Engineer: The target is a transposase zinc-ribbon domain-containing protein, and the site mixes charged and hydrophobic helical side chains with a loop bearing a tryptophan. How does a nanobody satisfy both kinds of chemistry?

The target sequence is MRPETLLAKFNLKGMNYQAIHQGGRSKFSVEEQLAMVGVSWKSSPIGFLVLFVETQDCRYSRQALEKEIQSEIATLTQNWRGQRSESAFAAMVDAAIEEATHPQGTICSSCGGSGLYKTSHRQMRKCTHCEEGRVLWRPESRYVAMCSRGFICSYPIFKRYNAILEELSQWLAAKRNAAMLTLMERIEREEETYALMN

The starting nanobody is QVQLQESGGGLVQAGGSLRLSCAVSGSTLSTYDMDWYRQAPGKQRELVASLMDDGEIYYADSVKGRFTITRDNAKNTVYLQMNSLKPEDTAVYYCHAFRVTRRRGIDMSEYWGQGTQVTVSS

Analyst: Every structure and binding outcome here is computed, not measured. Numbering runs sequentially along each chain, without an antibody scheme.

Engineer: Is the interaction likely to be reinforced by D33N+R102D in the binder?

Analyst: No, it is likely badly undermined. D33 in CDR1 forms a salt bridge with target K159, while R102 in CDR3 pairs with target E166 and touches A163. The variant cannot be placed reliably. Losing both charge pairs could explain that, but the substitutions' effects cannot be separated.

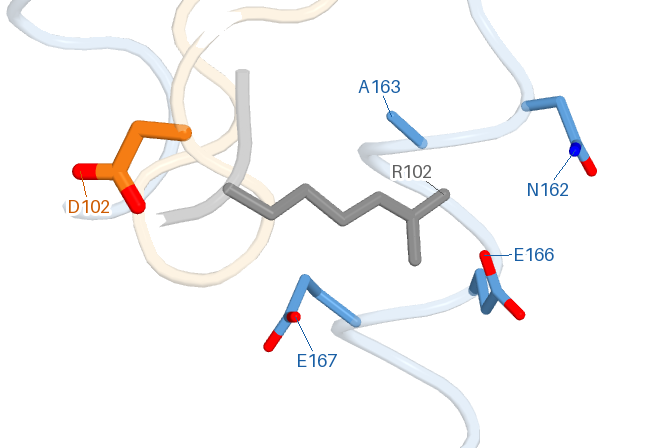
R102D near target A163, E166 and E167, with the old side chain gray, the new one orange and target residues blue. Throughout, dashed lines are the polar contacts of just the one model drawn; some don't hold up in repeat predictions, and the text doesn't count them.

Engineer: Is S50L+E56L, in CDR2, a gain-of-affinity change?

Analyst: No, predicted affinity falls. S50 rests against target P156, and E56 only grazes target Y155. The variant's pose is uncertain. Leucine may crowd the proline, though either substitution could be responsible.

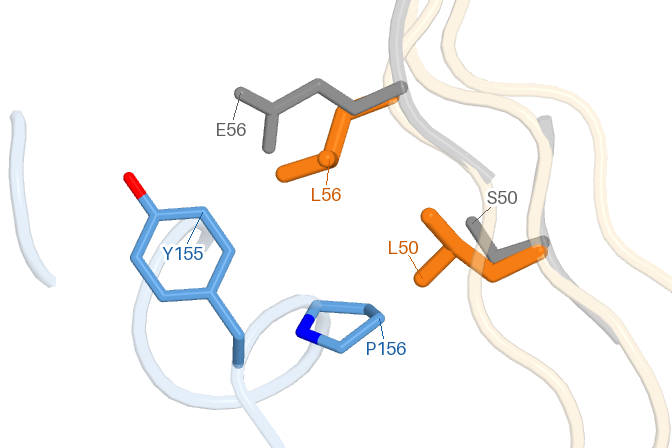
S50L+E56L laid onto the earlier pose, near target Y155 and P156.

Engineer: Which binds more strongly, Y32L+R102T or the incumbent?

Analyst: The incumbent, by a wide predicted margin. Y32 in CDR1 has no consistent target contact, while threonine at 102 cannot keep the salt bridge to target E166. No dependable pose emerges. I suspect the lost arginine, but this pair does not isolate it.

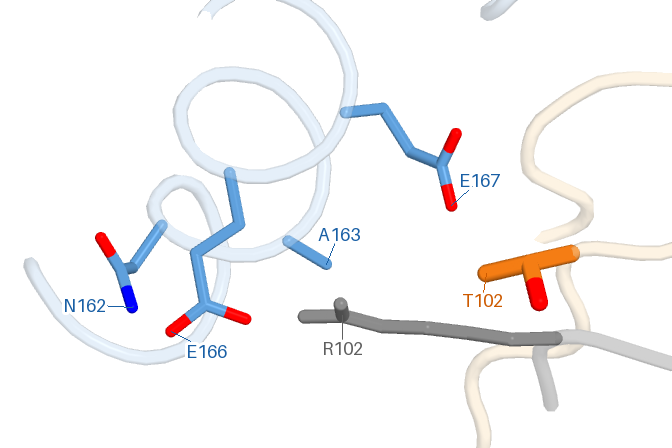
R102T near target N162, A163, E166 and E167.

Engineer: Is S50T+M108V likely to reinforce the interaction?

Analyst: No, it likely leaves it as is. Threonine still meets target P156, and valine in CDR3 takes over methionine's contact with target W80. Salt bridges shift elsewhere, but both replacements seem to do the old jobs.

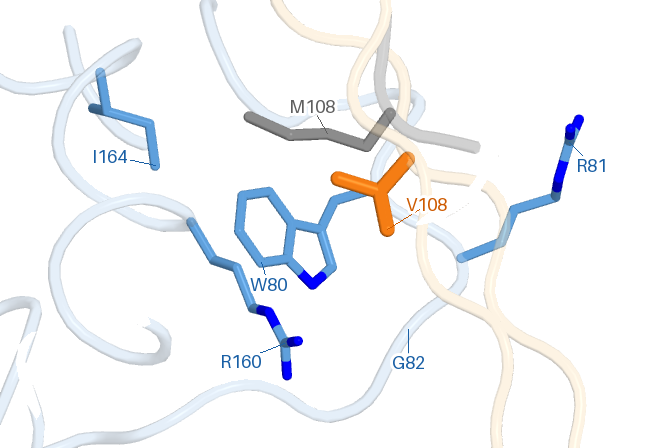
M108V near target W80, R81, G82, R160 and I164.

Engineer: Does V100T in CDR3 gain affinity?

Analyst: No, predicted affinity is about unchanged. Valine lies against target A163, whereas the similarly sized but more polar threonine only brushes W80, R160 and A163. That hydrophobic contact appears to contribute little.

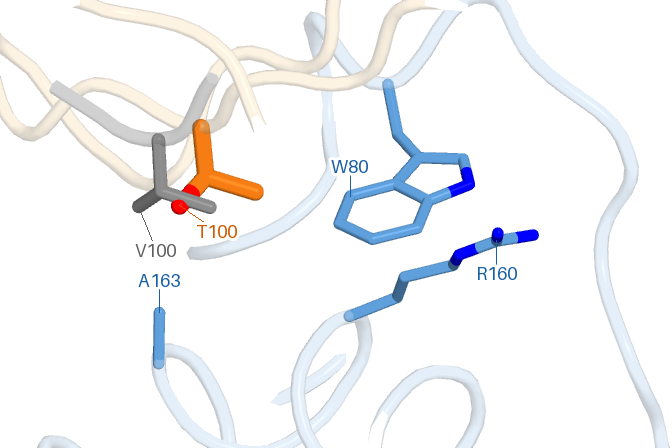
V100T near target W80, R160 and A163.

Engineer: How does E56D rank against the incumbent?

Analyst: They look equivalent in the models. The shorter acid loses a glancing contact with target Y155, which probably offers little to begin with.

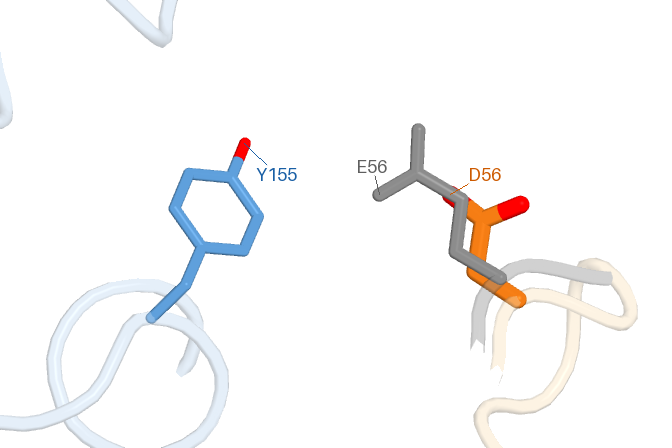
E56D near target Y155.

Engineer: Would F98L in CDR3 reinforce the interaction?

Analyst: No, it likely stays much the same. Leucine lies against target R160 as phenylalanine does, so the ring seems dispensable. Binder D35 loses its salt bridge to R160, while binder S109 gains a hydrogen bond to target R81.

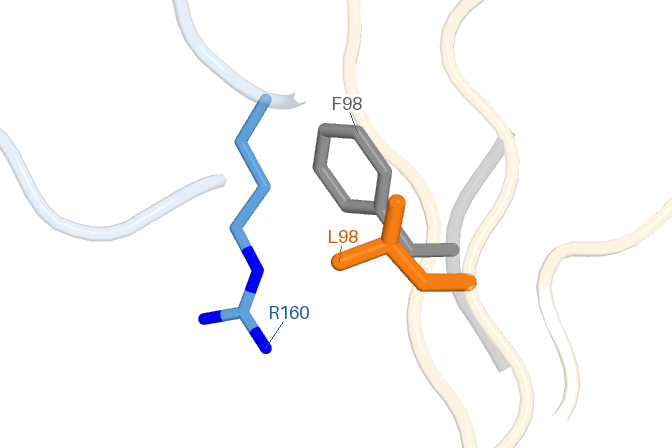
F98L beside target R160.

Engineer: Is R102Y a gain-of-affinity substitution?

Analyst: No, it sharply reduces predicted affinity. Tyrosine cannot replace the salt bridge to target E166, and the complex has no reliable pose. This isolates position 102. Given the aspartate and threonine variants too, I infer that this acidic stretch of helix favors a long, positive side chain.

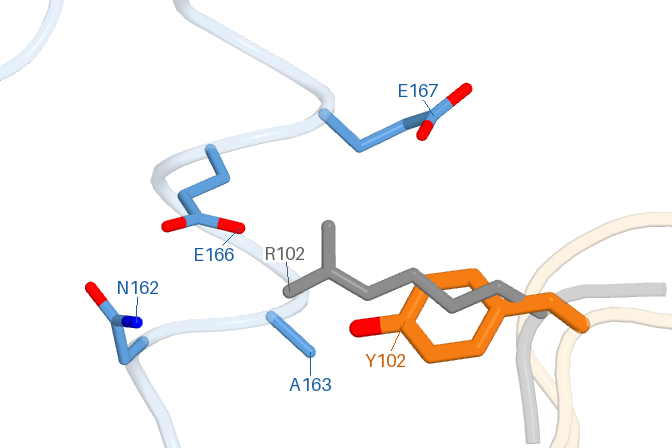
R102Y near target N162, A163, E166 and E167.

Engineer: Which is stronger, E110D in CDR3 or the incumbent?

Analyst: Neither, by prediction. Glutamate skims target G82 and Q83, while aspartate hydrogen-bonds to the G82 backbone. Meanwhile, target K159 trades binder D33 and D53 for E56, and D33 turns to target R160. The new bond brings no net benefit.

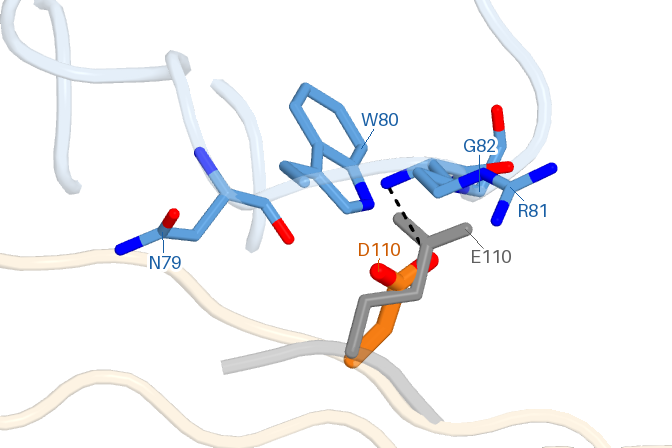
E110D near target N79, W80, R81 and G82, with the old binder laid onto the new pose.

Engineer: Is D35G+Y58R likely to reinforce the interaction?

Analyst: No, it is likely severely undermined. D35 in CDR1 pairs with target R160, and Y58 in CDR2 covers target S154 and P156. The variant's placement is unresolved. Removing an acid and adding a base near a positive patch may hurt, as may losing the ring, so neither substitution takes the blame alone.

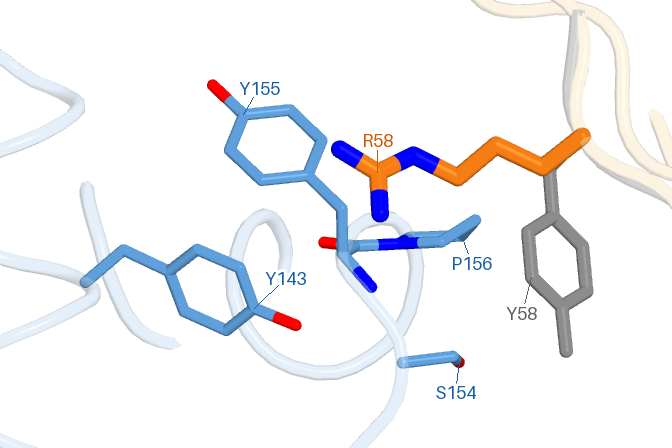
Y58R laid onto the earlier pose, near target Y143, S154, Y155 and P156.

Engineer: Does Y58W gain affinity?

Analyst: Yes, predicted affinity improves, and this candidate becomes the incumbent. Tryptophan keeps the contacts with target S154 and P156, and its broader ring plausibly covers the proline better. Binder I106 also gains a backbone hydrogen bond to target L76, but that appears in several neutral candidates too.

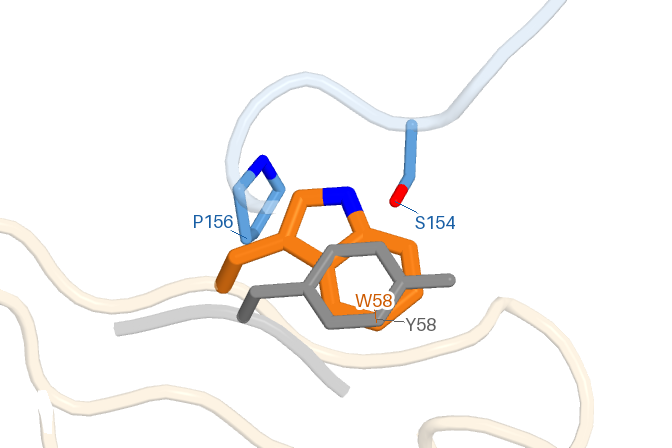
Y58W against target S154 and P156.

Engineer: How does I106F in CDR3 rank against this incumbent?

Analyst: The variant appears stronger and is carried forward. Isoleucine touches target W80, A163, I164 and E167. Phenylalanine keeps these and the backbone bond, and also presses against L76, suggesting it fills this largely hydrophobic hollow better. Elsewhere, binder F98 reaches W80, and D54 and E56 replace D33 and D53 as partners of target K159.

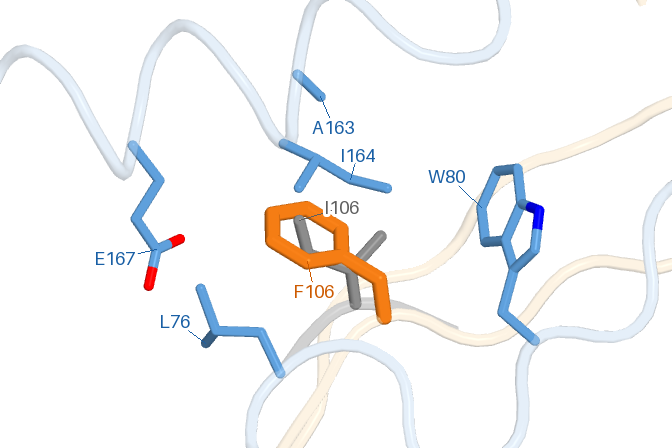
I106F among target L76, W80, A163, I164 and E167.

Engineer: Is the interaction likely to be reinforced by G105I+D107E, also in CDR3?

Analyst: Yes, likely reinforced, and both substitutions join the incumbent. Glycine hardly reaches target L76, whereas isoleucine lies across L76, Q78 and N79. Glutamate retains aspartate's hydrogen bond to N79 and also rests against it. The added contact surface probably helps, though the credit cannot be divided.

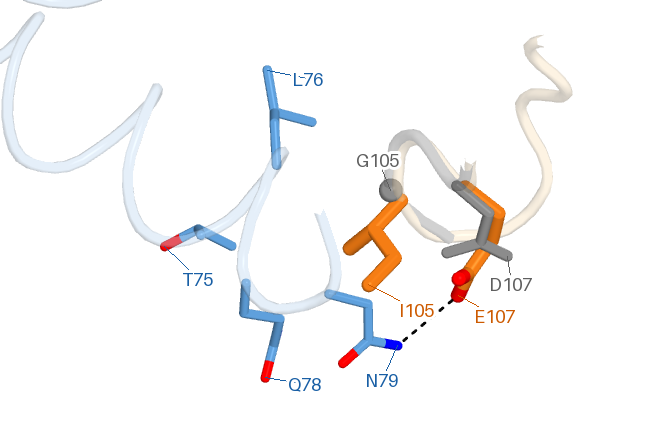
G105I+D107E near target T75, L76, Q78 and N79.

Engineer: Is S50P a gain-of-affinity substitution?

Analyst: No, predicted affinity drops steeply. Proline still touches target P156, but binder L47 slips from P156 to I157, M52 leaves target Y155, and W58 leaves target S154. Proline may distort the strand that positions these neighbors.

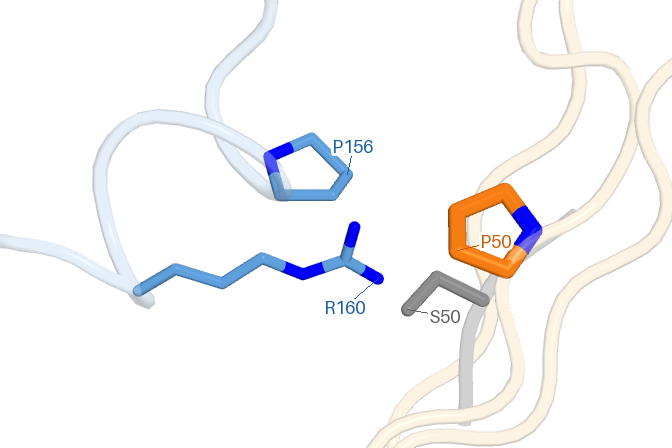
S50P near target P156 and R160.

Engineer: Which binds more strongly, S50G or the incumbent?

Analyst: The incumbent is predicted to be far stronger. Glycine loses steady contact with target P156, M52 again leaves Y155, and binder E107 no longer rests against target N79. Across the variants at 50, I infer a need for a small side chain on an undistorted backbone, which serine and threonine supply.

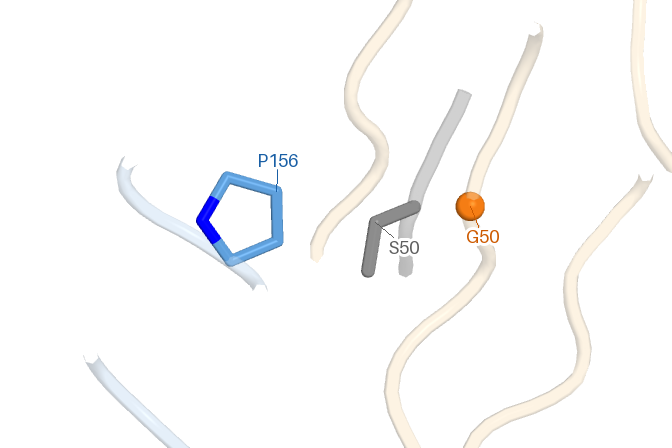
S50G near target P156.

Engineer: Which design is best overall?

Analyst: The one carrying Y58W+G105I+I106F+D107E, with a confidently modelled interface and much stronger predicted binding than the start.

Its sequence is QVQLQESGGGLVQAGGSLRLSCAVSGSTLSTYDMDWYRQAPGKQRELVASLMDDGEIWYADSVKGRFTITRDNAKNTVYLQMNSLKPEDTAVYYCHAFRVTRRRIFEMSEYWGQGTQVTVSS

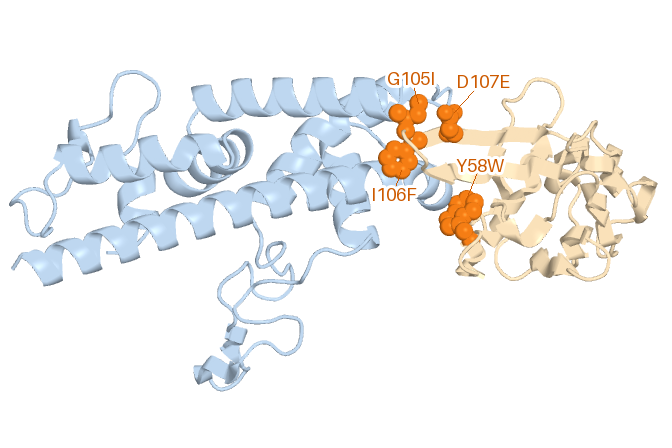
The final complex, with the target pale blue, the binder pale orange and side chains that differ from the start as orange spheres.

Engineer: So what does this target want from a binder?

Analyst: The predictions favor two areas of close packing, supported by complementary charges. Around target P156, they favor tryptophan at binder 58 and a small residue at 50, alongside framework L47 and CDR2's M52. Around target L76 and W80, they favor phenylalanine at 106, with the isoleucine and glutamate pair at 105 and 107 extending contact to N79.

For charge, the modelled interface has binder D35 and Y37 engaging target R160, interchangeable acids facing K159, and R102 reaching E166 or, in the final design, E167. Conservative substitutions at 56, 98, 100, 108 and 110 appear tolerated without gain. The predictions argue against replacing R102 or putting proline or glycine at 50. Leucine at 50, losing D35 and arginine at 58 are also suspect, though each is seen only in combination.